The starting design was a 66-residue minibinder, modelled against a cupin domain-containing protein from Hyphomicrobiales with two helices and a loop making most of the contact.

Target sequence: MPANCTRVVDSAVGCPEIPIIVGSGNARVVMWPGNNAQFRTFQIITLTAGARTIRLHHGSDAVYYVMSGAGSIVDLVSSEVFPLAEGAMVHIDAGDAYEFRAGDHQDFKILGGPCPADESLYADLAFPEGQ

Starting binder: MSISAAERDERLMLFFALNFKSPAAAELRERLLRFTPEELADYLRERGMVGPKPSSMERVKARLRQ

Backbone model:
């Protein structure tokens, strides 16, 4: 696909999943190097009630936005837990370790990721061939 | 408890300004760049962001210029 054309990505259809969920949910990569997004990348993380992510950390800063629901982020360096609800945002410094957790009775949907790309997130994915 | 639709839209536009080069967020990005790091961290915190520190805002501003 030419790098200079408009690309439309539907997060509900055909986006690869990455294996960062513990419990029920998914993480779909929407803007990532496999579709020519080398710098500004993000995934949509959907956590069903009681689910969480694995421990995450990146060589670059990450920013997230809470699309719906409620949960928390755990700063795994300080052990602090910060409650999050719809419309909250999170800034995570490069090198810091974190995880997201859904509440016990609420789903939790978050949008964001590191900028620039953290290639380790895509280790299990095949990159589409240019045609 | 939810935030208002207007508040949600404002925060989503702020997220776009921080993470994307959307023309819709261009004026907001320019405004954010005029803040000092201390002012930017305070601005973001006041709008529901967890984790901004003045020392982190130098990288945020560098990213906004790209």
């Amino acid at each position: 696909m030419p790098a200079n054309c408009t690309r439309v990505v539907d997060s509900a259809v055909g986006c690869p999943e990455i294996p960062i969920i513990v419990g029920s949910g998914n993480a779909r990569v929407v803007m990532w190097p496999g579709n020519n997004a080398q710098f500004r990348t993000f995934q949509i993380i959907t956590l069903t009630a009681g689910a969480r992510t694995i421990r995450l950390h990146h060589g670059s800063d990450a920013v997230y936005y809470v699309m719906s629901g409620a949960g928390s982020i755990v700063d795994l360096v300080s052990s602090e837990v910060f409650p999050l609800a719809e419309g909250a945002m999170v800034h995570i410094d490069a090198g810091d370790a974190y995880e997201f957790r859904a509440g016990d009775h609420q789903d939790f949907k978050i949008l964001g990721g590191p900028c620039p790309a953290d290639e380790s997130l895509y280790a299990d994915l095949a990159f589409p061939e240019g045609q | 408890m939810s935030i208002s639709a207007a508040e949600r839209d404002e925060r989503l536009m702020l997220f776009f300004a921080l993470n994307f080069k959307s023309p819709a967020a261009a004026e907001l990005r320019e405004r954010l760049l005029r803040f000092t790091p201390e002012e930017l961290a305070d601005y973001l915190r006041e709008r529901g962001m967890v984790g901004p520190k003045p020392s982190s805002m130098e990288r945020v501003k560098a990213r906004l210029r790209q």

The binder's first helix laid Leu12, Leu14 and Phe15 on a hydrophobic strand surface that included target Val63, Tyr65 and Met89. Binder loop residues Gly48 and Val50 paired with the target's backbone, while the fourth helix reached target Asp61 and Asp93.

All structures and effects here came from computation, and none from experiment. Each step edited the best binder so far, called the parent, and was compared with it.

The first step changed phenylalanine 15 to leucine. The ring had rested on target Val63, Tyr64, Tyr65 and Leu111. The variant was predicted to bind more weakly. Leucine reached target Met89 but lost Tyr64 and Leu111, probably because it filled this hydrophobic site less completely.

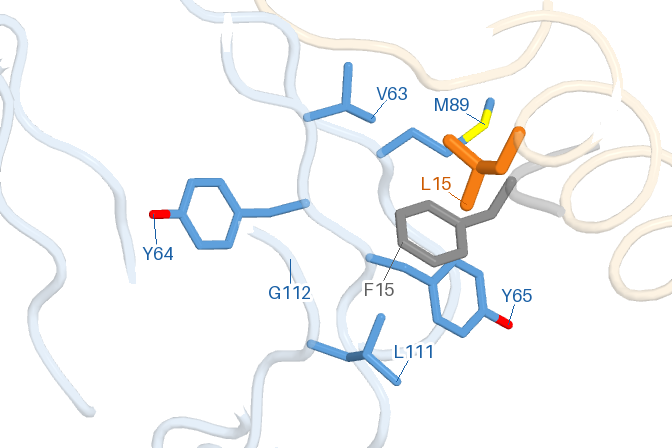
Phenylalanine 15 (gray) to leucine (orange), with target residues in blue, including Val63, Tyr65 and Leu111. These views use one predicted model apiece and draw its polar contacts as dashes; the text follows the consensus of the predictions, so the two can differ.

The second step changed arginine 63 to leucine in the fourth helix. Arginine had touched target Phe39 and Cys115, and its backbone had hydrogen-bonded to target Arg40. Predicted binding weakened. Leucine kept the packing but lost the hydrogen bond, perhaps through a small shift of the helix end.

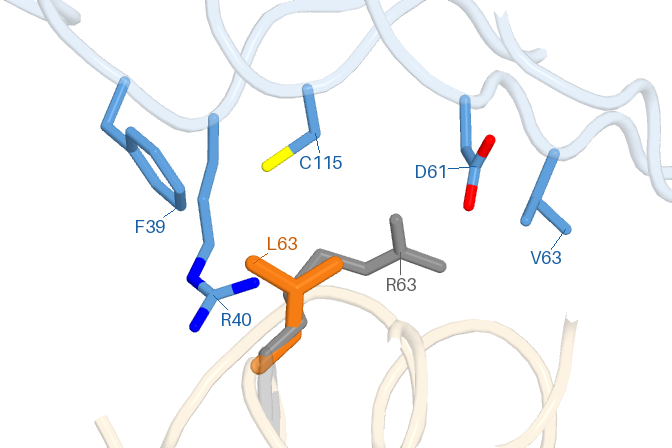
Arginine 63 to leucine, near target Phe39, Arg40 and Cys115.

Next came lysine 53 to arginine, at a loop position that formed a salt bridge with target Asp93. Predicted binding was about the same, so lysine stayed. Arginine bridged to target Asp96 as well, but ion pairs compete with water, which may explain the lack of gain.

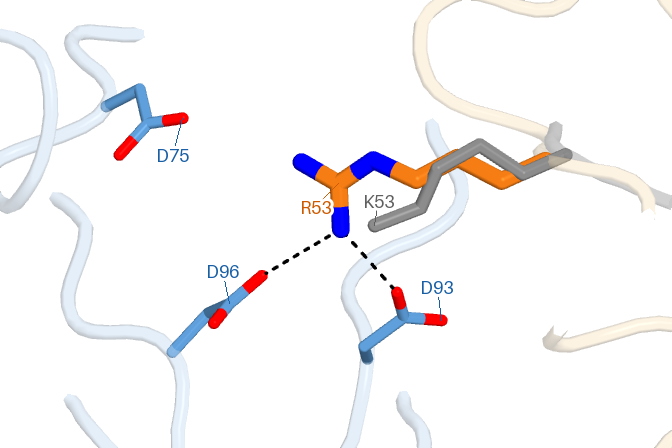
Lysine 53 to arginine, with target Asp75, Asp93 and Asp96.

In the fourth step, the edit was leucine 14 to phenylalanine, where the binder leaned on target Met89. This design was expected to bind more weakly. The ring still met only Met89, suggesting that its extra bulk found nothing useful to fill.

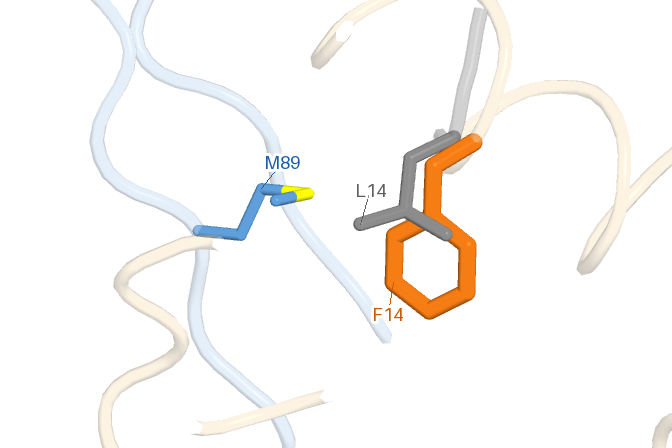
Leucine 14 to phenylalanine, beside target Met89.

The fifth step combined leucine 14 to phenylalanine, phenylalanine 15 to tyrosine and serine 56 to glutamine. The first two had covered the target's hydrophobic strands, while serine had touched target His91 and hydrogen-bonded to Asp93. The combination was predicted to bind far more weakly, and it could not be placed reliably. Binder Phe14 alone had cost less, so the other edits probably contributed, in unknown shares.

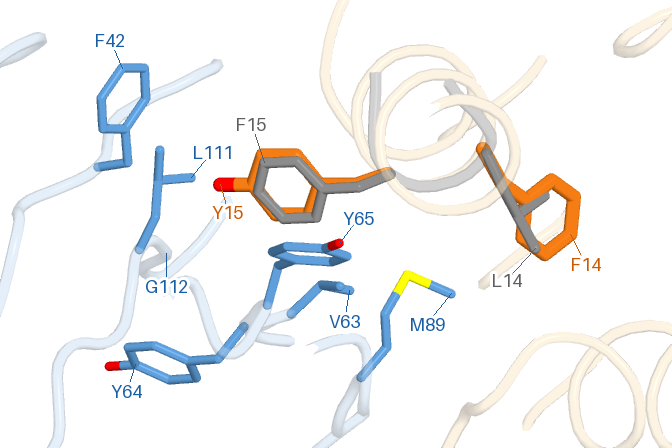
Phenylalanine 15 to tyrosine and leucine 14 to phenylalanine, with target Val63, Tyr65 and Met89.

The sixth step changed arginine 47 to isoleucine, methionine 49 to asparagine and glycine 51 to glutamine. Methionine had lain across target Met89, Val90 and His91, whereas the other two had only grazed the target. Modelled binding became much weaker, with no trustworthy bound arrangement. Lost methionine packing or a distorted pairing loop could be responsible, but no edit was tested alone.

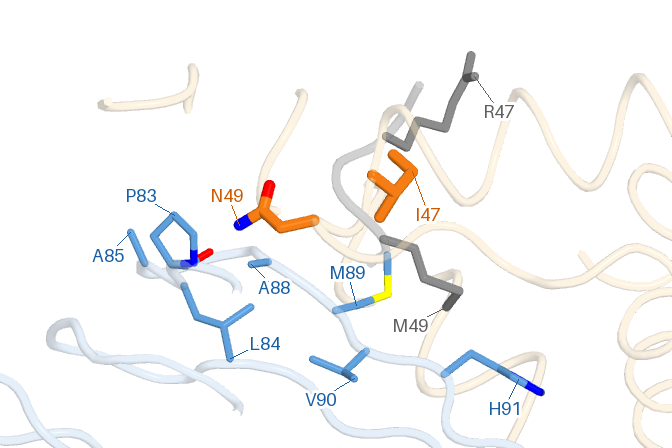
Methionine 49 to asparagine and arginine 47 to isoleucine, laid onto the parent's pose near target Met89, Val90 and His91.

The seventh step returned to the contact with target Met89, changing leucine 14 to methionine. The result was weaker predicted binding. Methionine kept that contact, as phenylalanine had, so contacts alone explained neither loss. Leucine's compact, branched shape may simply have fitted best.

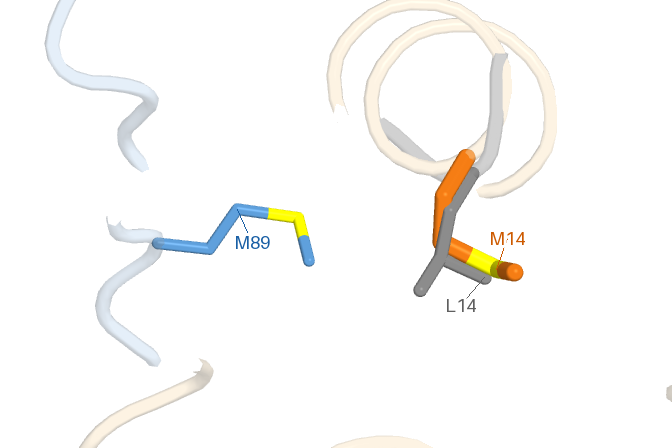
Leucine 14 to methionine, next to target Met89.

The eighth step changed arginine 11 to isoleucine in the first helix. Arginine had lain against target Gly87 and hydrogen-bonded to its backbone. The variant was computed to bind far more weakly, and its placement became uncertain. Isoleucine's side chain cannot donate a hydrogen bond, so the edit plausibly removed an anchor for the helix.

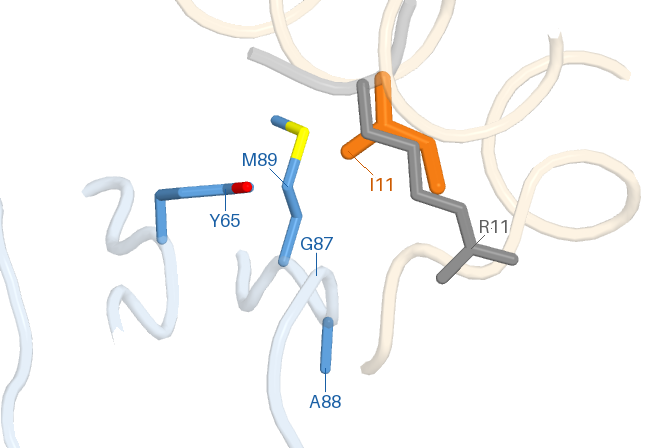
Arginine 11 to isoleucine, with target Tyr65, Gly87 and Met89.

Further along that helix, the ninth step changed asparagine 19 to methionine. Asparagine had engaged target Arg40 through its own backbone. This variant was predicted to bind more tightly and became the parent. Methionine preserved the hydrogen bond and added packing against target Val63, probably extending the hydrophobic contact around binder Phe15.

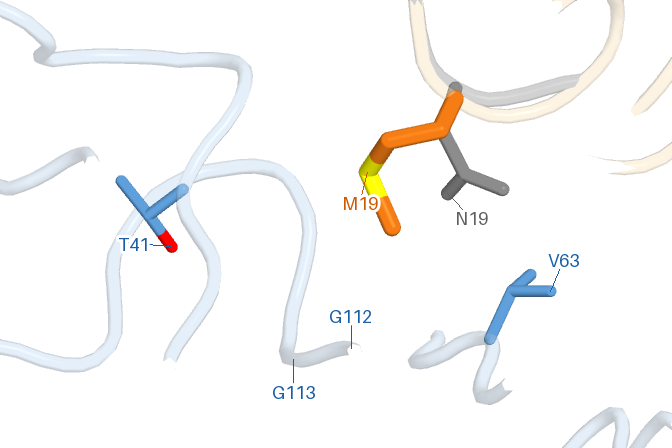
Asparagine 19 to methionine, near target Thr41, Val63 and Gly112.

The tenth step changed phenylalanine 15 to valine, replacing the ring seated on target Val63, Tyr64, Tyr65 and Leu111. Binding was predicted to weaken. Valine touched only target Tyr65 and Met89, although binder Met19 now reached target Phe42 and Leu111. As with leucine, a smaller side chain apparently could not stand in for the ring.

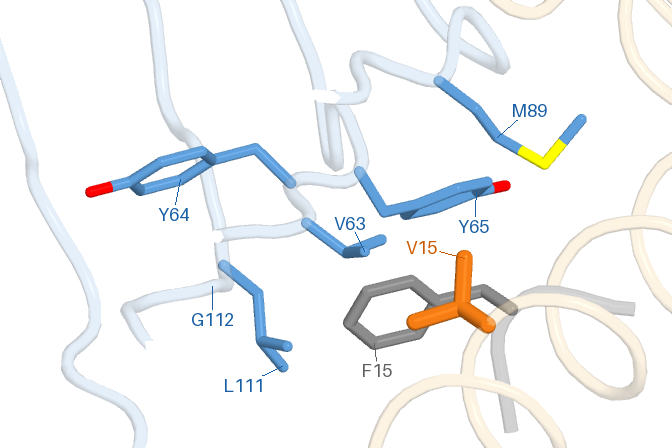
Phenylalanine 15 to valine, with target Val63, Tyr65, Met89 and Leu111.

The eleventh step changed leucine 28 to isoleucine, at a second-helix position without lasting target contact. Computed binding was essentially unchanged, and the parent was retained. Isoleucine also stayed off the interface, which probably made this conservative swap neutral.

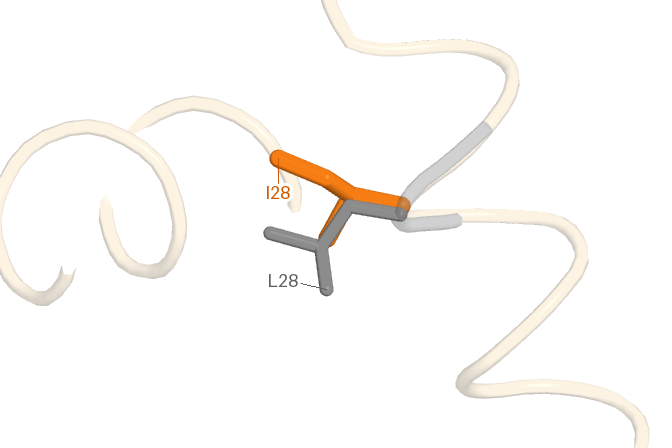
Leucine 28 to isoleucine, with no target residue close enough to draw.

The twelfth step joined phenylalanine 20 to glycine, leucine 28 to isoleucine and alanine 62 to glutamate. Only the phenylalanine, in a loop, had made steady contact, with target Phe42. The design was expected to bind more tightly, and all three edits were carried forward. Glycine merely brushed target Phe39 and Arg40, but binder Met19 gained target Arg40 and Phe42, and binder Leu18 gained target Val63. Some contacts with target His91 and Asp61 were lost. A smaller, more flexible loop residue may have let the first helix settle differently, though no single edit could be credited.

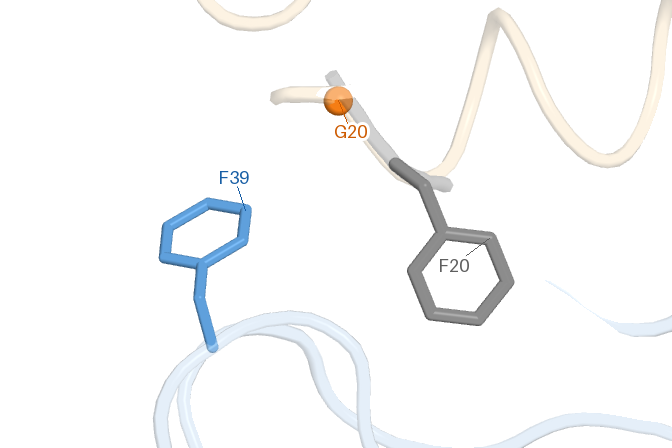
Phenylalanine 20 to glycine near target Phe39, with the old binder laid onto the new pose.

The thirteenth step changed arginine 63 to serine. In this parent, arginine formed a salt bridge with target Asp61, and it lay against Asp61 and Cys115 while hydrogen-bonding to their backbones. Predicted binding fell sharply. Serine only skimmed target Phe39, and binder Leu18, Met19 and Lys21 also lost contacts. Being short and neutral, serine presumably could not replace arginine's reach or charge.

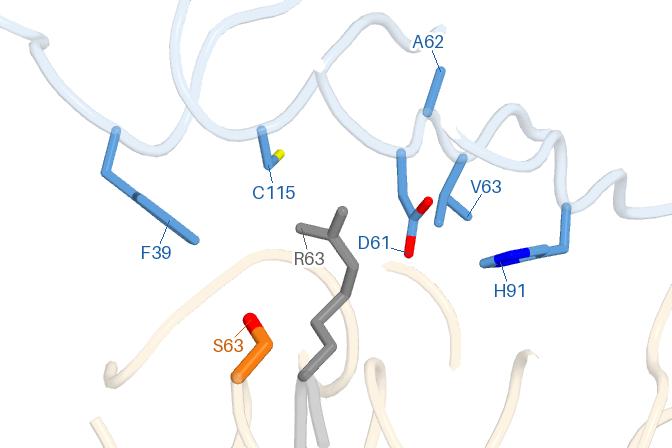
Arginine 63 to serine, with target Phe39, Asp61 and Cys115.

The fourteenth step changed arginine 45 to glutamate, at a third-helix site with no persistent target contact. The variant was predicted to bind more tightly and became the parent. Glutamate likewise stayed clear of the target, while binder Arg63 regained target Phe39. The contacts offered little explanation, so the effect may have been indirect.

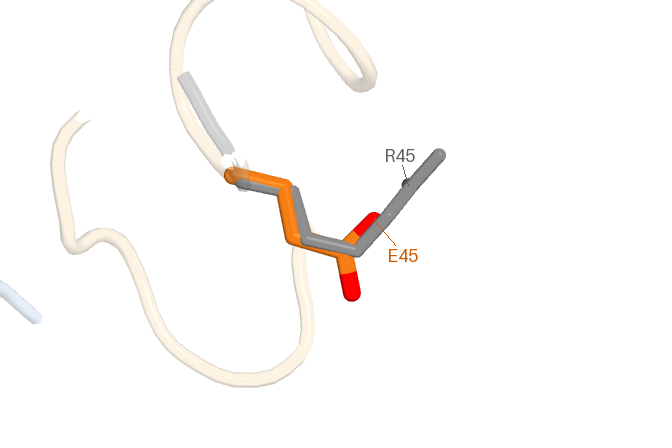
Arginine 45 to glutamate, with no target residue in drawing range.

Its neighbour was edited next, glutamate 46 to alanine, again at a site lacking steady target contact. The design was modelled to bind much more weakly. Alanine made no lasting contact either, and binder Ser22 lost its packing against target Arg40. That hardly explained so large a loss; glutamate may have supported the binder's own fold.

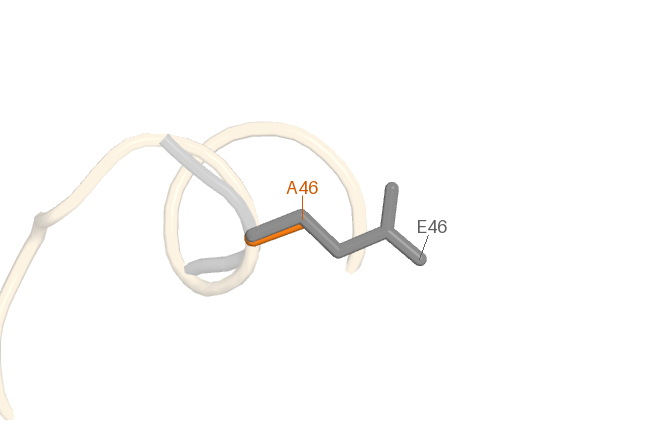
Glutamate 46 to alanine, with no target residue near enough to show.

The sixteenth step combined glycine 20 to glutamate, serine 56 to lysine and valine 60 to asparagine. Glycine had lightly touched target Phe39 and Arg40, serine had hydrogen-bonded to target Asp93, and valine had rested on target His91. Far weaker binding was predicted, and no dependable complex emerged. Both combinations that lengthened binder Ser56 fared badly, hinting at limited room there, although the accompanying edits could equally be responsible.

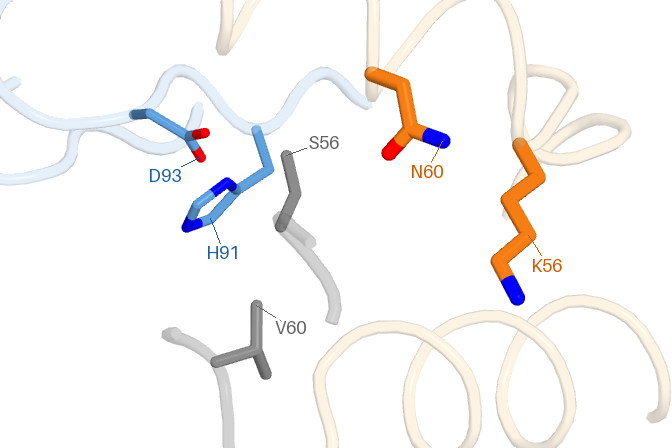
Serine 56 to lysine and valine 60 to asparagine, laid onto the parent's pose beside target His91 and Asp93.

The best design came from the fourteenth step and was predicted to bind far more tightly than the start, with a confidently modelled interface. It carried asparagine 19 to methionine, phenylalanine 20 to glycine, leucine 28 to isoleucine, arginine 45 to glutamate and alanine 62 to glutamate.

Final binder: MSISAAERDERLMLFFALMGKSPAAAEIRERLLRFTPEELADYLEERGMVGPKPSSMERVKERLRQ

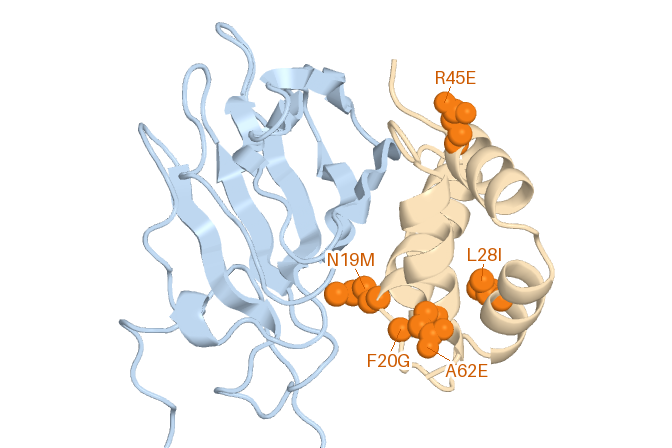
The final complex, with the target pale blue, the binder pale orange and side chains that differ from the start as orange spheres.

Against this target, the predictions favored a hydrophobic face on the binder's first helix: leucine at 14, phenylalanine at 15 and methionine at 19, with Arg11 bonding to the backbone of target Gly87. The favored design kept binder Gly48 and Val50 paired with the backbone of target Met89, with binder Met49 packed alongside. Its fourth helix offered Ser56, Arg59 and Arg63 to the target's acidic Asp61 and Asp93, and Val60 to target His91. Away from the interface, glutamates at binder positions 45 and 46 were preferred, while Gly20 was supported only as part of a combination. The predictions argued against shrinking binder Phe15, replacing Leu14 with a longer or bulkier side chain, removing Arg11 or Arg63, or editing several residues around the pairing loop at once.